# Side-chain changes in a minibinder against a bacterial DUF4142 protein

The target was a bacterial DUF4142 domain-containing protein.

Target sequence: MRGVKAVMAMMALVLGATMTSPLAAQMKKLDDLEMAHVAVVASQIDIAYARIALAKSETPAVRRFAETMIRDHEAVNGQVAALAKRLQVTAKDNAMSQSLLKGAEAKQAELKALRGAAFDRAYLENELAYHQTVNGVVAEQFIPNIANAEVKRAFETALVIFRGHEQHVEKLVDDMQMGR

Starting binder sequence: MKITDKDLSKILLIILQFISDPDNSEDKKRDRKKFLKMLKKMAKDPSISKKDKRRIKGYINFFEAIFN

Structure prediction before any mutation:
């Protein structure tokens, strides 16, 4: 415990002195429309990964998870689109969305080059990491800073669904690592 | 002992700051490498629970996928 706290304190101090003040101000200026755009892009990326899994995996549990990813993320994106139409607004592109898309291109190429059990492992481990990180950012950084109550509720509702995905893929990764 | 919710929130804030920053300068790349190195040190720390290590490894994998 002391080692972890010391490393974290040192990390925050060093990075804070060089990075966090200007970036924190920029992050607080992400508006509701920019956060919505990030969420839609993150969902589109996950759908793209799932389509690769349906093209490449013969493992029933992996294929069922991928089908769930497509179904749920398409449904959530449809709800976001309907909300945007009702509020007469458009989600706004931003540097975070662009970074996610760029990273996704490299990950898709990696996944497409794999086969069999190696593909399944890379897909499931990526899905776990992706959901752990994006769900964490949404819960800890986005939702508390959303100004519009309807947008905030939409994010809260979606997060419940996506935490379910996180739990589902965590079990699949556990099963794979235990040879089950 | 386990990582607190405040610790995790700080890690996630730093991740968000890096992925939201369009700056690709050598100084920024150096800072990303320092941050990644610190996360990897945490993932190897025997005082951290298995559950928290898995979460930190997830953050590492995500971060590397973005910036490789």
């Amino acid at each position: 415990m002391r080692g972890v706290k010391a490393v974290m304190a040192m990390m925050a101090l060093v990075l804070g002195a060089t990075m966090t003040s200007p970036l924190a101000a920029q992050m607080k200026k992400l508006d509701d429309l920019e956060m919505a755009h990030v969420a839609v892009v993150a969902s589109q990326i996950d759908i793209a990964y799932a389509r690769i899994a349906l093209a490449k995996s013969e493992t029933p549990a992996v294929r069922r998870f991928a089908e769930t990813m497509i179904r749920d993320h398409e449904a959530v994106n449809g709800q976001v689109a309907a909300l945007a139409k009702r509020l007469q607004v458009t989600a706004k592109d931003n540097a975070m969305s662009q970074s996610l898309l760029k990273g996704a291109e490299a990950k898709q190429a990696e996944l497409k080059a794999l086969r069999g059990a190696a593909f399944d492992r890379a897909y499931l481990e990526n899905e776990l990491a992706y959901h752990q990180t994006v769900n964490g950012v949404v819960a800890e950084q986005f939702i508390p800073n959303i100004a519009n109550a309807e947008v905030k509720r939409a994010f809260e509702t979606a997060l419940v669904i996506f935490r379910g995905h996180e739990q589902h893929v965590e079990k699949l990764v556990d099963d794979m690592q235990m040879g089950r | 002992m386990k990582i607190t919710d405040k610790d995790l929130s700080k890690i996630l804030l730093i991740i968000l700051q890096f992925i939201s920053d369009p700056d690709n300068s050598e100084d920024k790349k150096r800072d990303r490498k320092k941050f990644l190195k610190m996360l990897k040190k945490m993932a190897k720390d025997p005082s951290i629970s298995k559950k928290d290590k898995r979460r930190i490894k997830g953050y590492i994998n995500f971060f590397e996928a973005i910036f490789n």

All structures and effects on binding described here were inferred by computation, not observed in experiments.

## Round 1: Leu13Gln, Ile14Tyr and Phe62Leu

Together, Leu13Gln, Ile14Tyr and Phe62Leu were predicted to impair binding severely, so the starting design remained the reference. In its first helix, Leu13 had rested against target Gln141 and Ile14 against target Leu15. Phe62, in its third helix, had nestled among target Leu100, Tyr130, Thr133 and Val134. The variant could not be placed reliably on the target. Leucine may have underfilled that largely nonpolar site, although any of the changes could have been responsible.

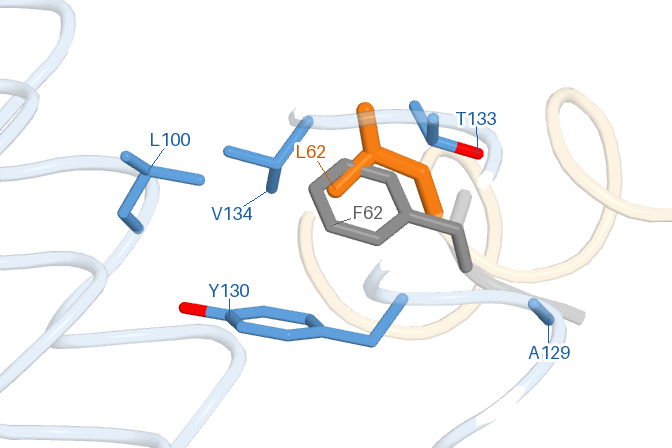
Binder Phe62Leu, with the old side chain gray, the new one orange, and target Leu100, Ala129, Tyr130, Thr133 and Val134 blue. Each close-up shows one of several predicted models, with close polar atoms joined by dashes; a bond that most other predictions lack is treated as absent in the text.

## Round 2: Ile3Tyr, Asp7Asn and Asp21Arg

The variant carrying Ile3Tyr, Asp7Asn and Asp21Arg was expected to be a much weaker binder. Its Tyr3 reached target Val4 and Met8, position 7 shifted from target Met8 to Met11, and loop position 21 stayed against target Leu23. Despite some added packing, binder Ser9 lost its backbone hydrogen bond to target Gln141, and binder Leu12 left target Glu140. These small rearrangements did not clearly explain so large a penalty.

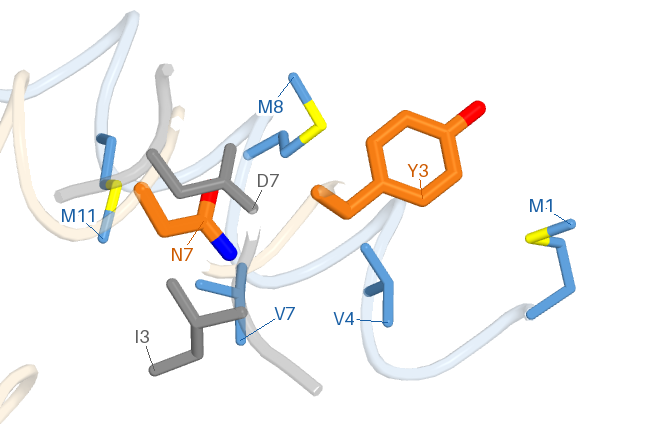
Binder Asp7Asn and Ile3Tyr beside target Val4, Val7, Met8 and Met11.

## Round 3: Ile11Met, Ile19Phe and Ser20Ile

The first-helix changes Ile11Met, Ile19Phe and Ser20Ile were predicted to be strongly deleterious. Binder position 11 still met target Met11, and the new Ile20 reached target Lys28 and Leu30. Position 19 kept target Met96 but lost its backbone hydrogen bond to target Ser99. Binder Ser9, Ile15 and Leu16 also lost contacts, suggesting that added bulk had unseated the helix.

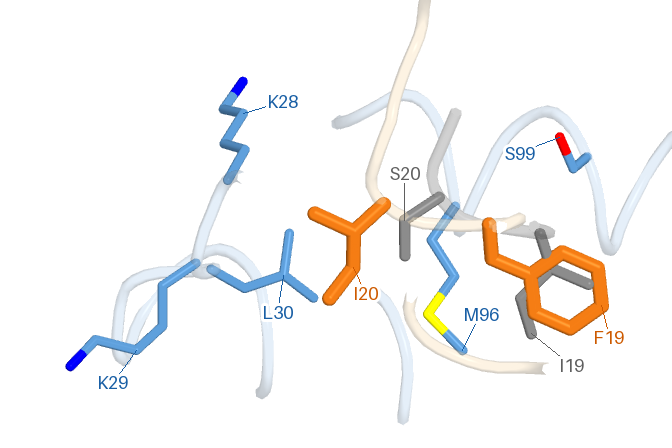
Binder Ile19Phe and Ser20Ile with target Lys28, Leu30, Met96 and Ser99.

## Round 4: Leu12Ile, Asp31Tyr and Phe62Met

Combining Leu12Ile, Asp31Tyr and Phe62Met was expected to hurt greatly, and no dependable model of the complex emerged. In the reference, binder Leu12 lay against target Gly136 and Glu140, while second-helix Asp31 only grazed target Thr18. Flexible methionine may have been a poor substitute for the flat ring at position 62, but its effect was not isolated.

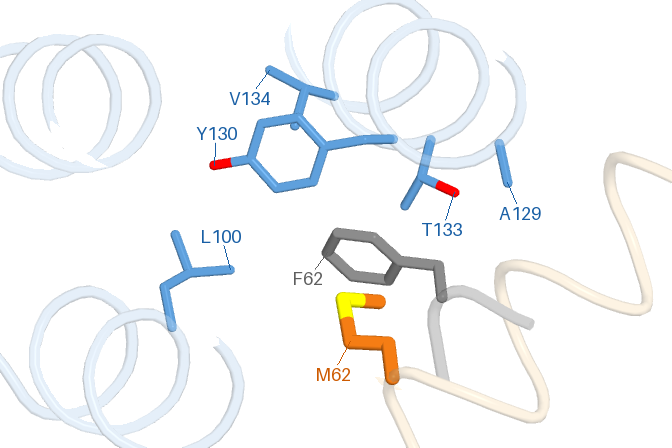
Binder Phe62Met among target Leu100, Tyr130, Thr133 and Val134.

## Round 5: Ser20Lys and Phe62Val

Ser20Lys with Phe62Val was predicted to impair binding sharply, leaving the binder's placement uncertain. Its Ser20 had made only marginal contact with target Ala95 and Met96. Valine was probably too short to span the site between target Leu100 and Tyr130, though the added lysine charge could also have mattered.

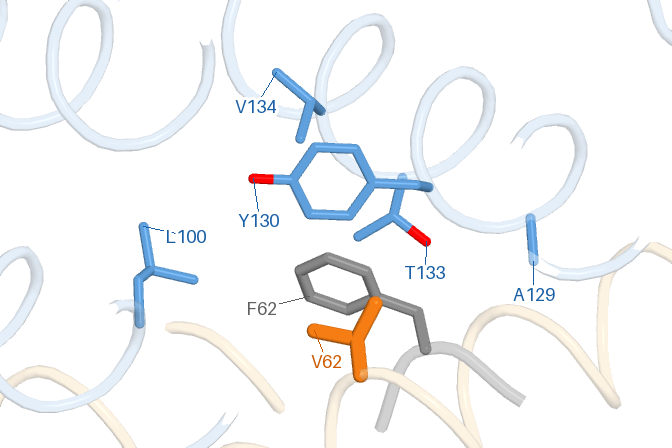
Binder Phe62Val facing target Leu100, Tyr130, Thr133 and Val134.

## Round 6: Ile3Trp and Leu12Ile

The pairing of Ile3Trp and Leu12Ile was predicted to be neutral and was not retained. The tryptophan merely brushed target Val7 and Met11. Binder Ile12 kept target Gly136 and exchanged target Glu140 for Thr133 and Val137, while binder Ser9 switched its hydrogen bonding from target Gln141 to Glu140. A leucine isomer thus seemed acceptable at position 12, pointing to the other changes as the likelier problem in round 4.

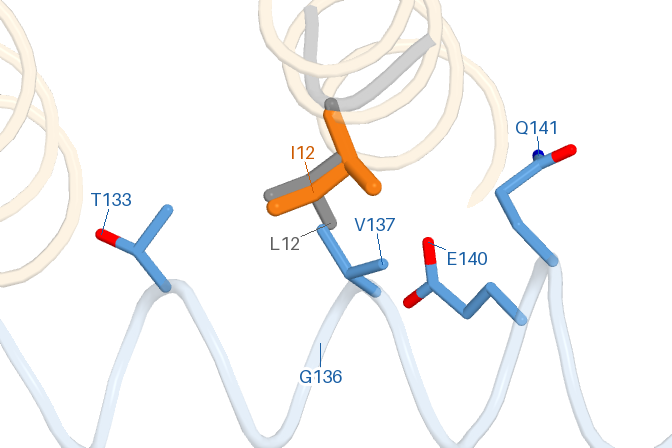
Binder Leu12Ile alongside target Thr133, Gly136, Val137 and Glu140.

## Round 7: Ile3Met, Leu12Pro and Pro22Lys

With Ile3Met, Leu12Pro and Pro22Lys, the design was expected to be a far weaker binder. No trustworthy bound arrangement was found. Proline lacks the backbone amide hydrogen needed within a helix and may have distorted the stretch facing target Gly136. Replacing the binder's loop Pro22 also removed a rigid residue that had leaned on target Ala95.

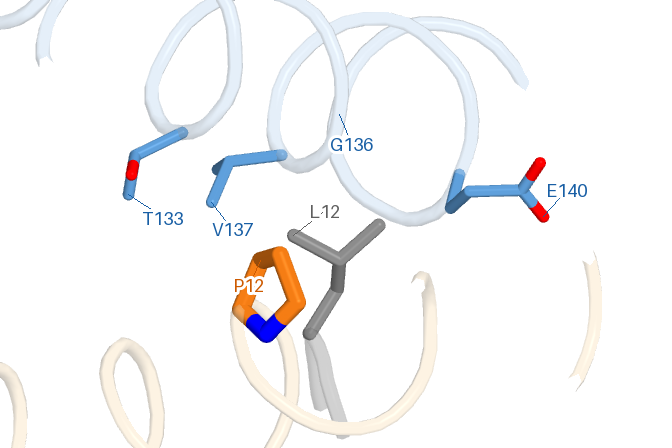
Binder Leu12Pro opposite target Thr133, Gly136, Val137 and Glu140.

## Round 8: Leu13Trp and Phe62Leu

Leu13Trp and Phe62Leu were jointly predicted to be highly deleterious. The new contacts could not be assigned with confidence. Tryptophan might have crowded target Gln141, but the change shared with round 1 made loss of the binder's aromatic ring a plausible common cause. Both rounds, however, had also altered binder Leu13.

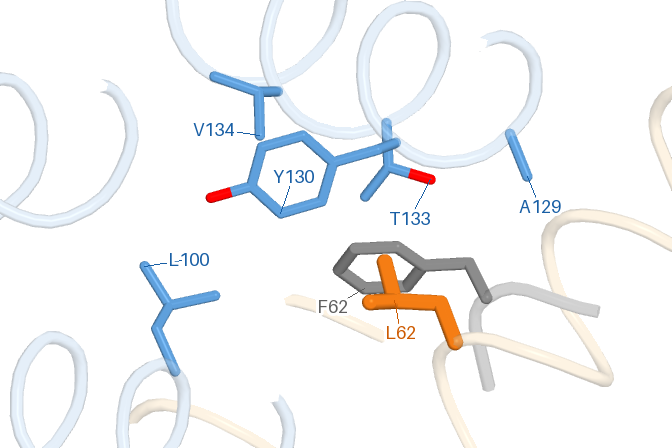
Binder Phe62Leu amid target Leu100, Tyr130, Thr133 and Val134.

## Round 9: Asn61Arg and Phe62Leu

Introducing Asn61Arg beside Phe62Leu was expected to hurt badly, and the bound orientation was again unresolved. Binder Asn61 had scarcely reached target Ala129. Because binder Leu13 was intact this time, the case for phenylalanine at position 62 grew, although a long, charged neighbour might have carried its own cost.

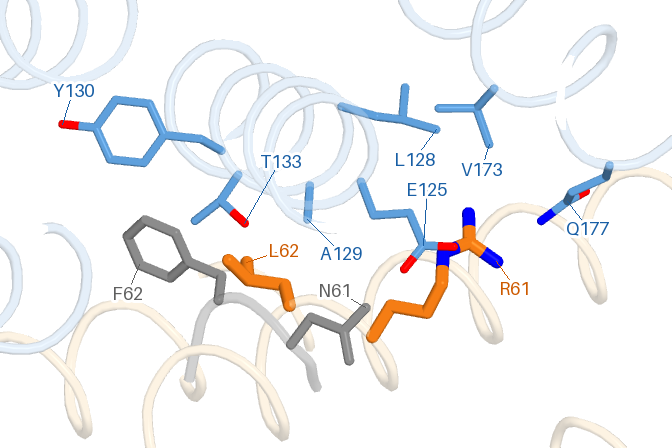
Binder Phe62Leu and Asn61Arg with target Glu125, Ala129, Tyr130 and Thr133.

## Round 10: Asp31Glu and Met38Phe

In the second helix, Asp31Glu and Met38Phe were predicted to leave binding essentially unchanged, and the reference stood. The glutamate stayed at the fringe, near target Ala17, Thr18 and Ser21. The phenylalanine kept the methionine's contact with target Met11 and added target Val7 and Met10, so broader nonpolar contact here brought no evident advantage.

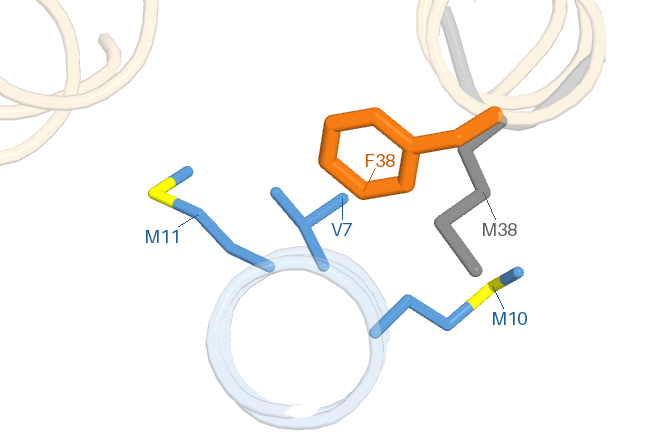
Binder Met38Phe next to target Val7, Met10 and Met11.

## Round 11: Asp7Phe, Lys10Gln and Gly58Ser

Together, Asp7Phe, Lys10Gln and Gly58Ser were predicted to improve binding, and this variant became the reference. Whereas binder Asp7 had touched target Met8, phenylalanine covered target Val7, Met8 and Met11, a greasy surface better suited to a ring than to a charge. Binder Gln10 reached target Leu15, where the lysine had lacked a steady partner.

In the third helix, Ser58 turned glycine's glancing approach into packing against target Ala129 and a hydrogen bond to target Gln132. Elsewhere, binder Ser9 switched its hydrogen bonding to target Glu140, and binder Leu13 lost target Gln141. Each change offered a plausible gain, but none could be credited separately.

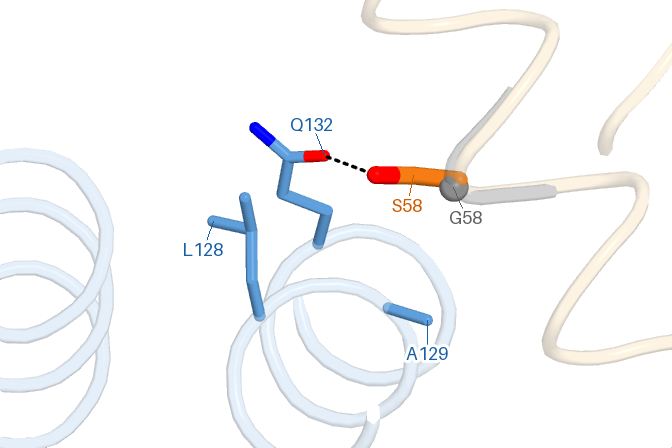
Binder Gly58Ser near target Leu128, Ala129 and Gln132.

## Round 12: Leu12Tyr and Phe35Tyr

Against the new reference, Leu12Tyr and Phe35Tyr were predicted to be severely deleterious, with no reliable placement of the binder. Its Leu12 had fitted against target Thr133 and Gly136, while its Phe35 had only skimmed target Met11. Glycine lets a neighbouring helix approach closely, so this spot may have had room for leucine or isoleucine but not tyrosine. The added hydroxyl at position 35 could also have disturbed the binder's own packing.

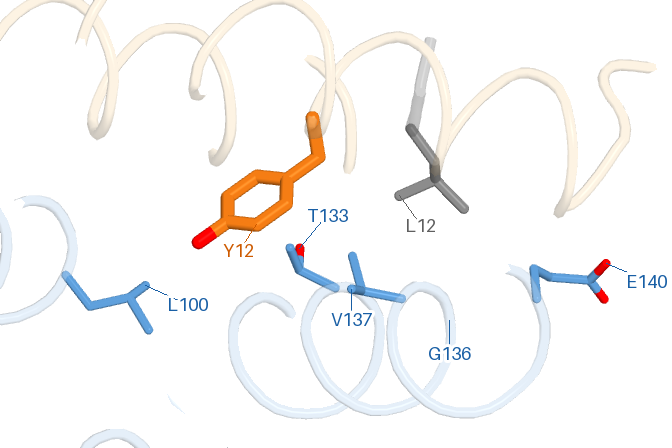
Binder Leu12Tyr with target Thr133, Gly136, Val137 and Glu140.

## Round 13: Ile19Lys and Phe62Thr

Ile19Lys and Phe62Thr yielded what was expected to be a much weaker binder, whose position on the target remained doubtful. Binder Ile19 had lain against target Met96, and binder Phe62 against the patch around target Leu100 and Tyr130. A charged residue and a small polar one presumably matched these hydrophobic surfaces poorly.

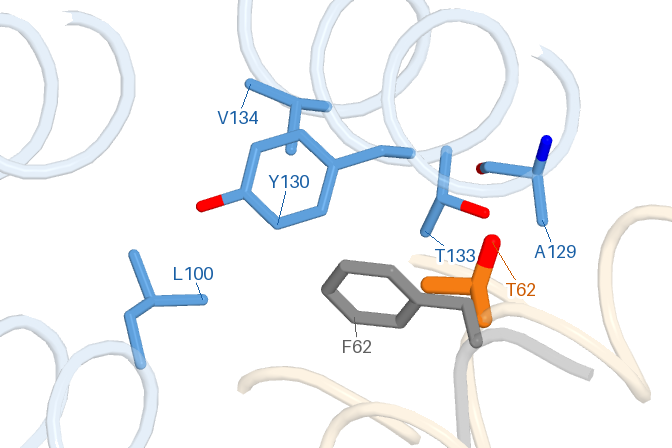
Binder Phe62Thr, with the variant superimposed on the reference pose, beside target Leu100, Tyr130, Thr133 and Val134.

## Round 14: Asn61Ser and Ala65Val

The third-helix changes Asn61Ser and Ala65Val were expected to help, and both were carried into the reference. Serine, like asparagine, hardly engaged target Ala129. Valine settled against target Gly103 and Lys107, which alanine had only approached, suggesting that its extra methyl groups filled a shallow gap, though it was not tested alone. Binder Leu12, Leu13 and Leu16 gained contacts with target Val137, Gln141 and Phe142, respectively. The predicted benefit came despite the loss of a salt bridge between binder Arg55 and target Glu166.

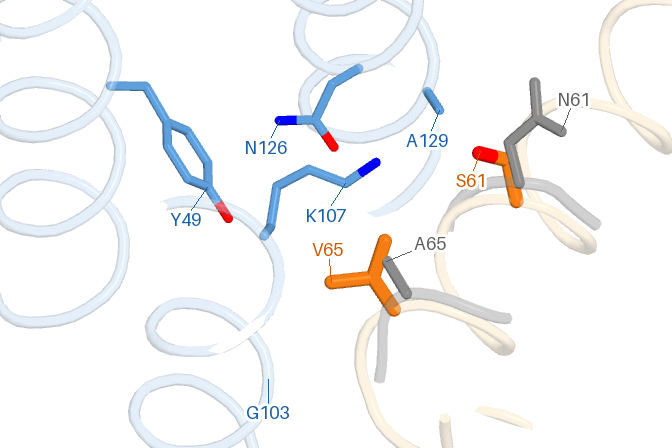
Binder Ala65Val and Asn61Ser with target Gly103, Lys107, Asn126 and Ala129.

## Round 15: Ile11Leu, Gln17Ala and Met38Lys

The net effect of Ile11Leu, Gln17Ala and Met38Lys was predicted to be neutral, so none was kept. Binder position 11 remained peripheral, and the alanine retained target Met27 while losing target Leu23. The lysine gave up methionine's packing with target Met10 and Val14. As in round 10, position 38 appeared permissive, here even of a charge.

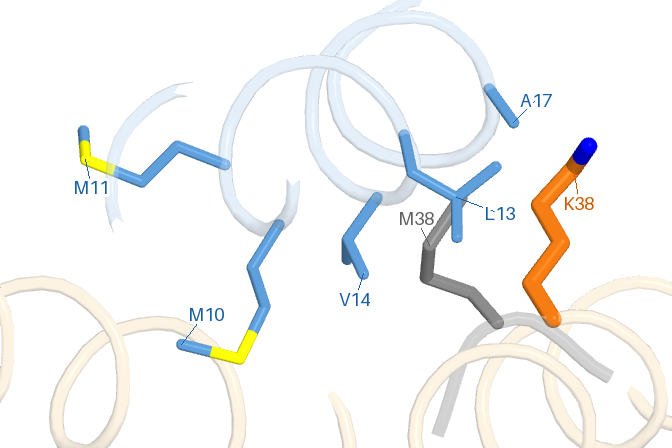
Binder Met38Lys near target Met10, Leu13, Val14 and Ala17.

## Round 16: Phe7Thr, Gln17Asn and Ile19Val

Phe7Thr, Gln17Asn and Ile19Val were expected neither to help nor to hurt, leaving the reference in place. The threonine held target Met11 but not Val7, and the asparagine largely withdrew from target Leu23 and Met27. Valine, branched like isoleucine, preserved both the packing with target Met96 and the backbone hydrogen bond to target Ser99. A ring at position 7 therefore seemed dispensable, although rearranged contacts at binder Ser9 may have compensated.

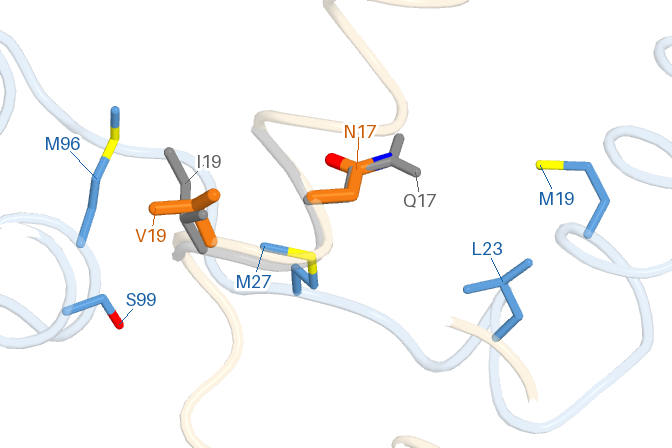
Binder Ile19Val and Gln17Asn with target Leu23, Met27, Met96 and Ser99.

## Round 17: Gln17Val, Ser47Trp and Tyr59Thr

Combining Gln17Val, Ser47Trp and Tyr59Thr was predicted to impair binding greatly. The valine maintained contact with target Leu23 and Met27, as did the loop tryptophan with target Gly3. Threonine, however, barely reached target Thr133, on which the tyrosine had rested, and binder Leu12 lost that same partner. Uncovering target Thr133 was a plausible cause, but not an isolated one. Since the Leu12 contact had also vanished in the neutral rounds 15 and 16, the tyrosine seemed the more important loss.

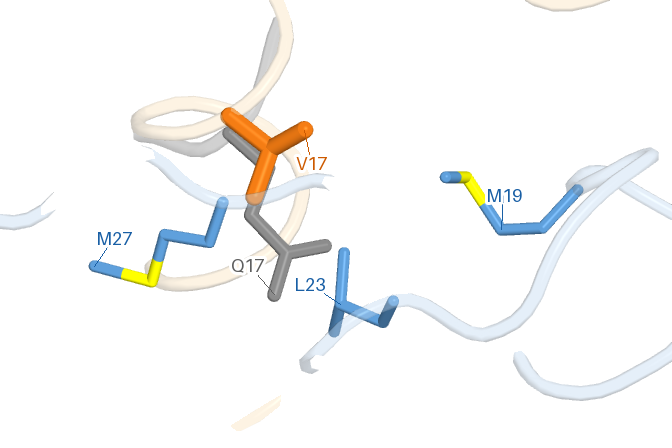
Binder Gln17Val beside target Met19, Leu23 and Met27.

## Round 18: Ile11Leu and Ser61Ile

Ile11Leu with Ser61Ile was predicted to be neutral and was not adopted. The leucine had no persistent target partner, whereas the isoleucine made firmer contact with target Ala129 than serine had. Binder Ile3, Leu12 and Gln17 each lost some packing, perhaps offsetting that gain.

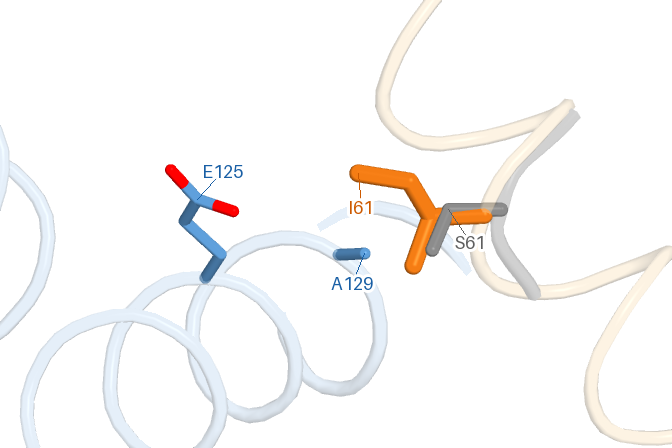
Binder Ser61Ile near target Glu125 and Ala129.

## The final design and the target's preferences

The best design was that of round 14, which carried Asp7Phe, Lys10Gln, Gly58Ser, Asn61Ser and Ala65Val and was expected to be a far stronger binder than the starting design.

Final binder sequence: MKITDKFLSQILLIILQFISDPDNSEDKKRDRKKFLKMLKKMAKDPSISKKDKRRIKSYISFFEVIFN

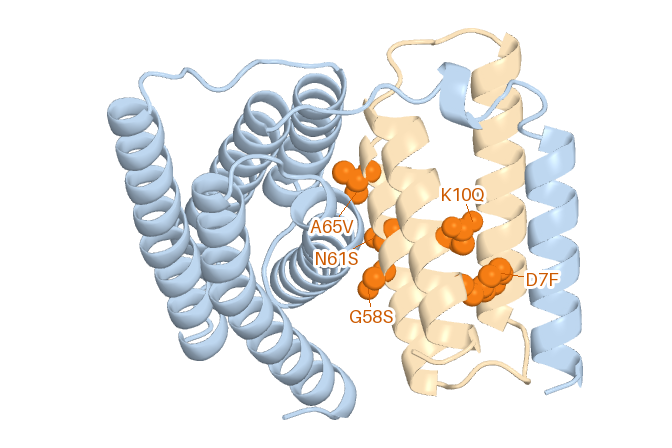
The whole final complex, with the target pale blue, the binder pale orange and the side chains differing from the start as orange spheres.

In the binder's third helix, the predictions favored aromatic residues: Phe62 among target Leu100, Tyr130, Thr133 and Val134, and probably Tyr59 against target Thr133. Around these, they favored a small hydrogen-bonding residue at position 58 for target Gln132 and a compact hydrophobic one at 65 for target Gly103 and Lys107. Binder Arg54, never varied, supplied salt bridges to target Glu170 and Asp174.

In the first helix, they favored leucine or isoleucine at position 12, isoleucine or valine at 19, and possibly an uncharged residue at 7 facing target Met11. Binder Leu16, also never varied, bridged target Met96, Val137 and Phe142. Binder positions 17, 38 and 61 accepted varied side chains. Although every change was made in combination with others, the predictions argued against replacing Phe62, shortening Tyr59, placing proline or tyrosine at 12, or introducing a ring or a positive charge at 19.